Shaping a helical minibinder for a contractile injection system tube protein

The target is a Kofleriaceae bacterium protein containing a contractile injection system tube protein N-terminal domain: MSVKGHGPLEKLTLVNLDRSGQVVAQYNPKEFQLDKAASWSPTASRGDQPELTFQGSNPRTLQLELFFDTYETGEDVHERYVGPLQELALVMPPNPATGRSDEADKRPPRVAVIWGGAGPGGPAGGHRLPRFIGVVESVATKYTMFLPDGTAVRATCAIKLLEADRASFRVGAPR

The starting binder has 64 residues: SKEEEIRRQIQYYEVKLYYVLEEVIEEYRKSKGLSKEEAEEDKAEEINDYKSKIKDLKKELAEQ

The binder's first helix lies across target strands bearing Val15, Val24, Ile114 and Ile133, and reaches loop residues including Leu17, Arg19, Gly21 and Arg110. Every structure and binding outcome here is computed, and none is measured. Each candidate carries one or more binder mutations and is compared with the incumbent, the best design so far.

Would E23P make the binder better? Glu23, in the first helix, only grazes target Ile133 and Arg166. Probably not; it looks worse. No reliable pose emerges. Proline lacks a backbone amide hydrogen and likely disrupts the helix.

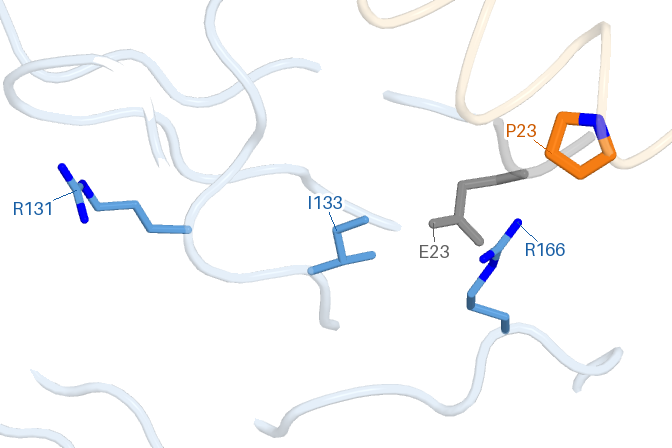
E23P beside target Ile133 and Arg166, with the old side chain gray, the new one orange and target residues blue. Each close-up shows one of several predicted models, with close polar atoms joined by dashes; the discussion ignores those that don't recur across predictions.

How would binding shift with K16Y? Lys16 rests on target Val15 and hydrogen bonds to the backbone of target Asn16 and Arg19. It would likely weaken sharply. The binder cannot be placed with confidence, perhaps because a rigid ring cannot reach those backbone groups as a flexible amine does.

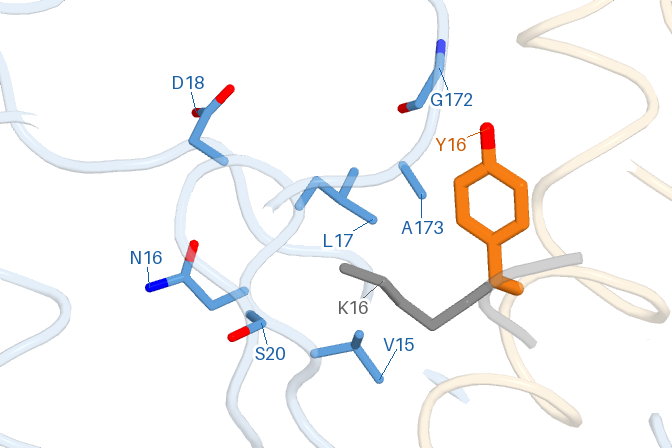
K16Y near target Val15, Asn16 and Leu17.

Is the interaction likely to be reinforced by Y18Q+E27P+K30Y? Tyr18 brushes target Pro123, Glu27 forms a salt bridge with target Arg110, and Lys30 has no lasting contact. No, it is likely undermined. The pose becomes uncertain. A proline within the helix is a natural suspect, but the three effects cannot be separated.

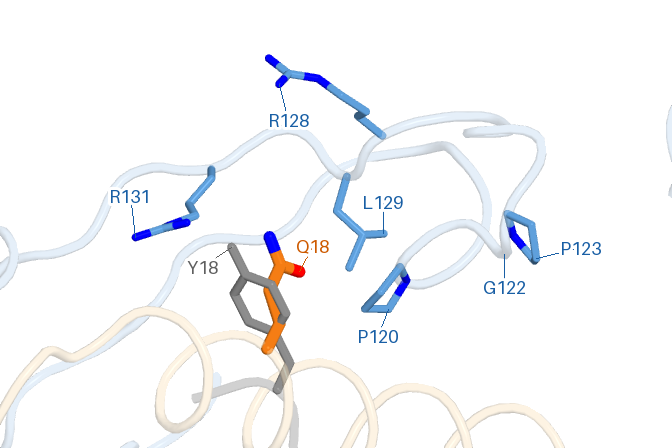
Y18Q near target Pro123, Arg128 and Leu129.

Does the Y12G variant hold onto the target as well as before? Tyr12 lies against target Val15, Gly21 and Gln22, with a hydrogen bond to the Gly21 backbone. No, its predicted hold is far weaker. No dependable pose is found. Glycine removes both ring and hydroxyl, and may also loosen the helix.

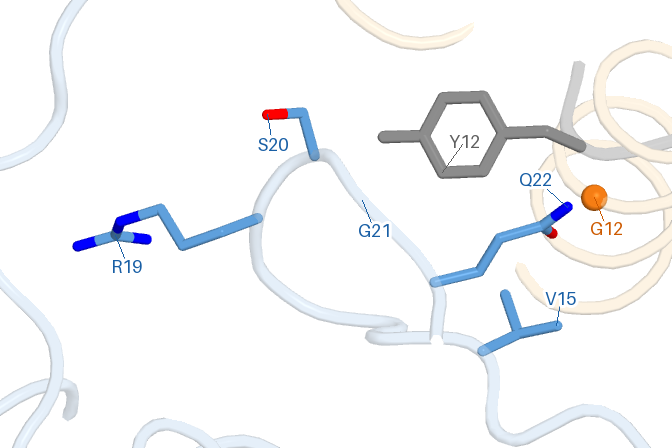
Y12G near target Val15, Gly21 and Gln22.

What is the expected effect of R8Y? Arg8, early in the first helix, leans on target Val24. Binding likely improves, and this candidate becomes the incumbent. In a shifted pose, Tyr8 contacts target Lys11 and Val24 and hydrogen bonds to the backbone of target Leu9 and Lys11, while its own backbone bonds to target Gln22. Binder Glu4 gains a salt bridge with target Lys11. Tyrosine seems to suit a patch offering both nonpolar surface and exposed backbone.

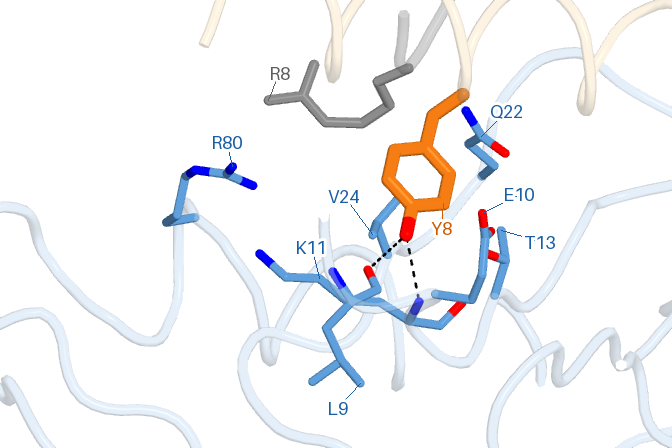
R8Y among target Leu9, Lys11, Gln22 and Val24.

Would Y8D+Y19F+E26D improve the binder? Tyr8 makes the contacts just described, Tyr19 touches target Leu17, Arg110 and Val171 and hydrogen bonds to Arg110, and Glu26 skims target Arg166. Probably not; it looks much worse. The pose moves, Asp8 keeps only the backbone bond to target Gln22, and Asp26 has no stable contact. Phe19 sits on target Leu17 and Ala112 without the hydrogen bond. Losing both tyrosines' polar contacts may contribute.

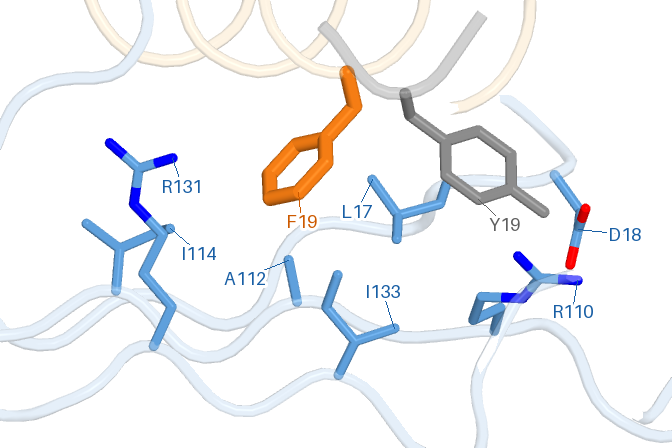
Y19F near target Leu17, Arg110 and Ala112.

How would binding respond to V24T? Binder Val24, in the first helix, has no persistent target contact. It would likely weaken. Thr24 has none either, but the pose shifts: Tyr19 leaves target Arg110, which pairs with binder Glu23 instead. The polar hydroxyl may disturb the binder's own packing.

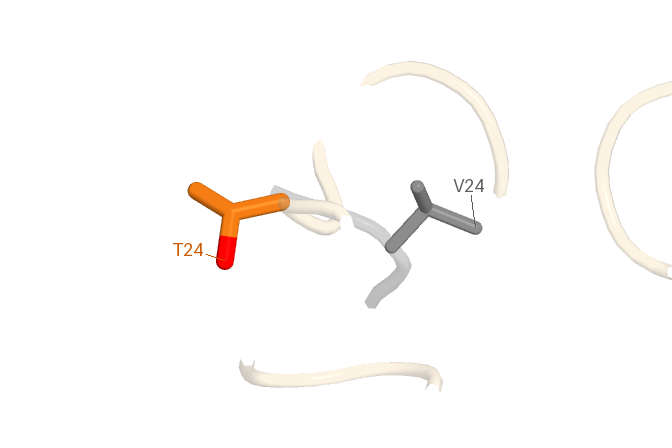
V24T, with no target residue close enough to draw.

Is Y8D alone likely to reinforce the interaction? Tyr8 engages target Leu9, Lys11, Gln22 and Val24. No, it likely undermines it. Asp8 retains target Gln22 and Val24 but loses Leu9 and Lys11, and Tyr19 stops packing against target Arg110 as the pose shifts. Aspartate seems too short to replace tyrosine. The drop is smaller than for Y8D+Y19F+E26D, suggesting that the other two mutations together add a cost.

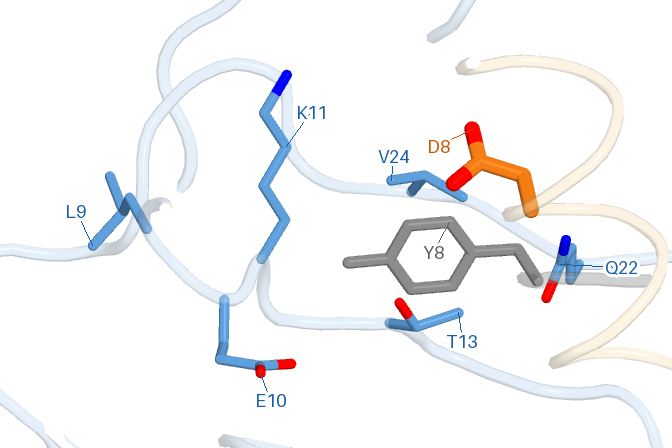
Y8D near target Lys11, Gln22 and Val24.

Does the K43W variant hold on as well as the incumbent? Lys43, in the second helix, makes no regular contact with the target. Yes, and it is predicted to hold better, so it takes over as incumbent. Trp43 lies against target Val171, Ala173, Pro174 and Arg175. Binder Glu27 and Tyr28 now reach target Val171, and Glu46 forms a salt bridge with target Arg175. The broad indole probably gives the target's largely nonpolar C-terminal tail a surface to settle on.

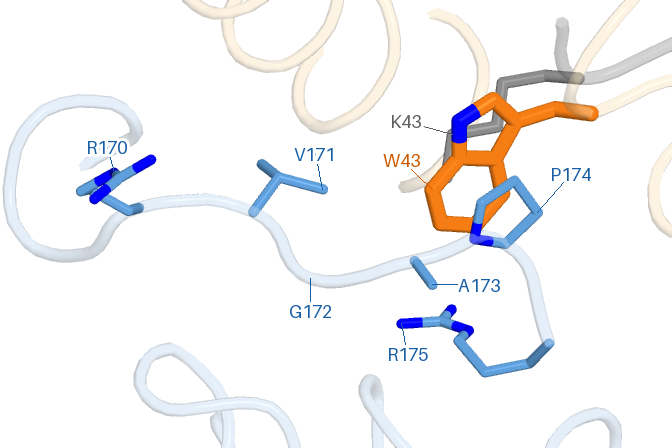
K43W alongside target Val171, Ala173, Pro174 and Arg175.

What outcome is expected from R7K+Y8M+K16W? Arg7 grazes target Pro8, Tyr8 engages target Lys11, Thr13, Gln22 and Val24, and Lys16 bonds to the backbone of target Asn16 and Arg19. Binding is likely much impaired. The binder docks differently: Lys7 loses contact, Met8 only brushes target Ser20 and Gln22, and Trp16 meets target Leu17 and Phe169, bonding to the Leu17 backbone. Giving up two hydrogen-bonding anchors at once may explain the move.

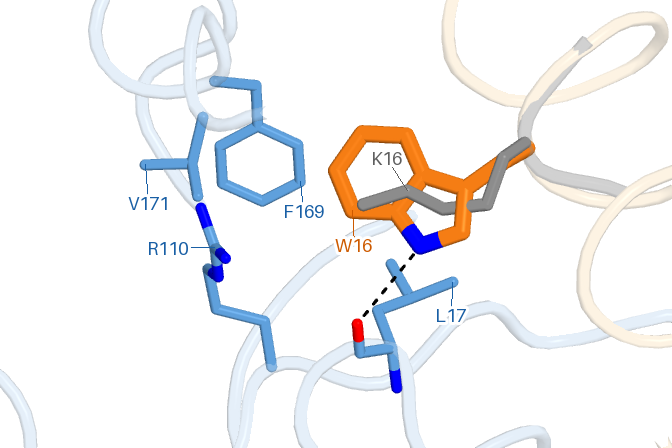
K16W near target Leu17 and Phe169, with the designs superimposed.

Would Y8A+E23K+E27V make a better binder? Tyr8 sits on target Lys11, Thr13 and Val24, Glu23 forms a salt bridge with target Arg166, and Glu27 touches target Arg166 and Val171. Probably not; it looks far worse. In a different pose, Ala8 skims target Ala97 and Thr98, Lys23 finds no partner, and Val27 meets target Thr13. The missing ring and the reversed charge are both plausible causes.

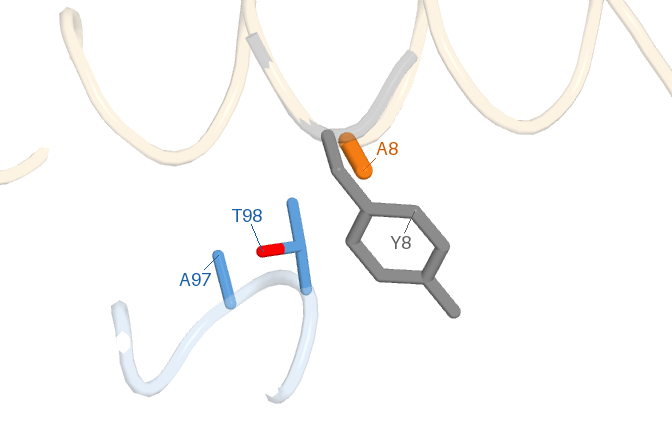
Y8A near target Ala97 and Thr98, with the designs superimposed.

How would binding change with V24T+E40K+D49Y? Binder Val24 now just reaches target Val171, while Glu40 and Asp49 in the second helix have no steady partners. It would likely weaken greatly. None of the new side chains holds a target contact. As the pose shifts, binder Gln11 loses target Ile114 and Tyr18 loses target Leu129, while Glu23 switches to target Arg110 and Glu22 takes Arg166. The effect seems indirect, and V24T has already scored poorly alone.

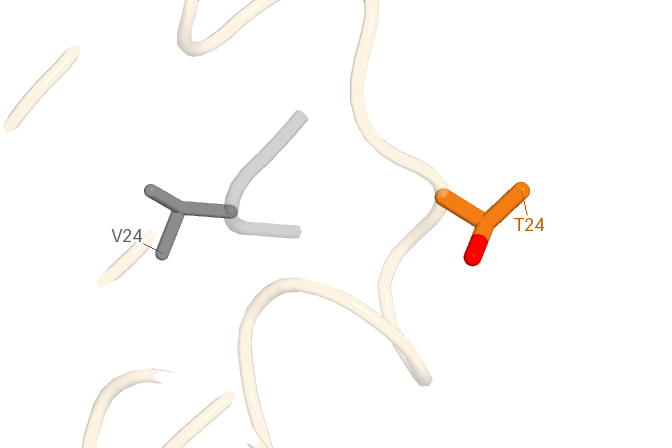
V24T with the designs superimposed and no target residue near enough to draw.

Is V20I likely to strengthen the interaction? Val20, in the first helix, has only fleeting contact with target Arg175. No, it likely weakens it. Ile20 has no lasting contact, and Glu27 comes off target Arg166. These small differences do not clearly explain the result.

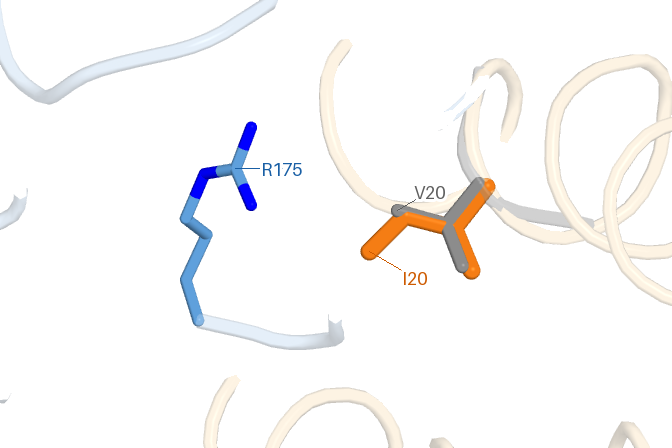
V20I near target Arg175.

Does the Y28E variant keep its grip? Tyr28, late in the first helix, lies on target Val171 and Pro174. No, it is predicted to hold less well. Glu28 makes no stable contact, and neighboring Glu27 loses target Arg166 and Val171. A carboxylate is probably a poor partner for this nonpolar part of the tail.

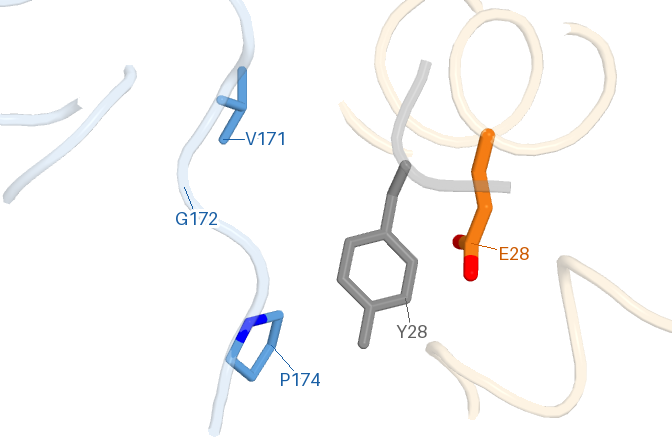
Y28E near target Val171 and Pro174.

What should be expected of E46F? Glu46, in the second helix, rests against target Arg175 and forms a salt bridge with it. Binding is likely impaired severely. No trustworthy pose results. Phenylalanine cannot supply the charge pairing, which may help secure the end of the tail.

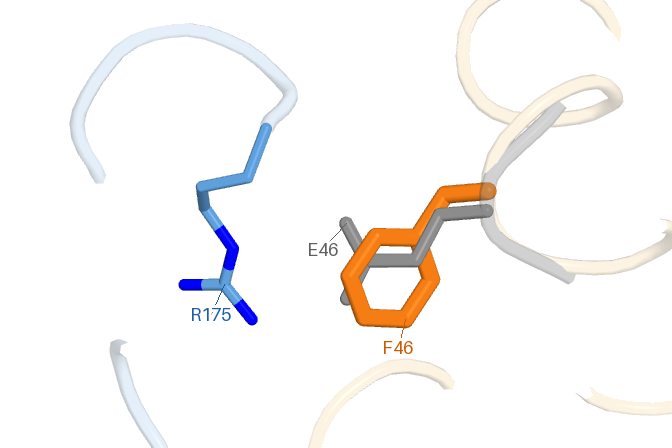
E46F beside target Arg175, with the designs superimposed.

Would E27Y make the binder better? Glu27 contacts target Arg166 and Val171. Probably not; it looks worse. Tyr27 touches target Ala167 and Val171, but Tyr28 loses target Val171 and Gln11 loses target Ile114. The bulky ring may displace its neighbor from the tail.

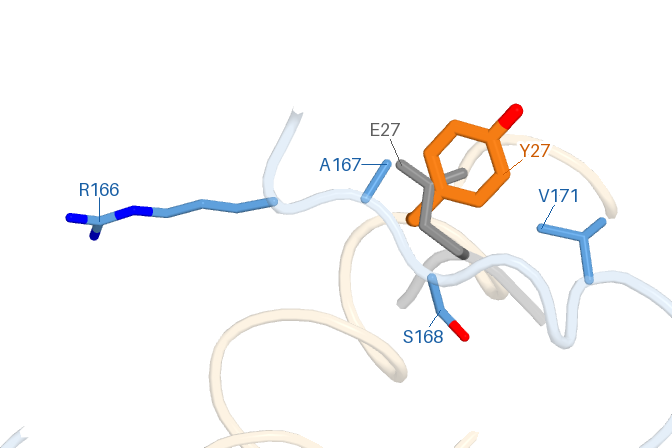
E27Y near target Arg166, Ala167 and Val171.

How would binding shift with I25L+E27A+D42A? Ile25 has no regular target contact, Glu27 touches target Arg166 and Val171, and Asp42 brushes target Pro174. It would probably strengthen, making this the new incumbent. Leu25 stays off the target, Ala42 still grazes target Pro174, and Ala27 meets target Phe169. Tyr18 gains target Arg128, Glu23 packs against target Arg166, and Tyr19 trades target Arg110 for Ile133. A smaller residue at 27 may leave room for the tail, and all three substitutions favor helices, but none can be credited alone.

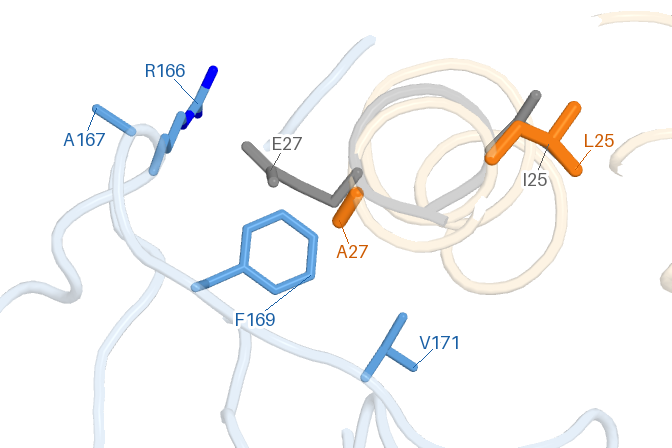
E27A and I25L near target Arg166, Phe169 and Val171.

The best design overall carries R8Y+I25L+E27A+D42A+K43W. It has a confidently modelled interface and is predicted to bind far better than the start: SKEEEIRYQIQYYEVKLYYVLEEVLEAYRKSKGLSKEEAEEAWAEEINDYKSKIKDLKKELAEQ

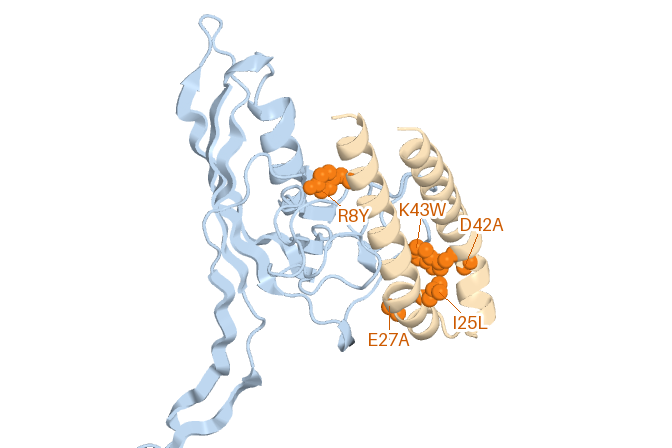
The final complex, with the target pale blue, the binder pale orange and the mutated side chains as orange spheres.

Along the first helix, the predictions favor side chains that combine packing with hydrogen bonds to the target's backbone: tyrosine at 8 for target Lys11, tyrosine at 12 for target Gly21, and lysine at 16 for target Asn16 and Arg19. Binder Gln11, Val15, Tyr18 and Tyr19 cover target Ile114, Leu129, Leu17 and Ile133, though none is tested alone. At the target's tail, the predictions favor tryptophan at 43 and tyrosine at 28 against Val171 and Pro174, with glutamate at 46 for Arg175. Glutamates at 4 and 23 pair with target Lys11 and Arg166, and alanine at 27 is supported only as part of a group.

The predictions argue against proline within the first helix, shrinking the tyrosines at 8 or 12, and aromatic rings at 16, 27 or 46. They also favor keeping the valines at 20 and 24, where even conservative swaps lower expected binding despite little direct contact.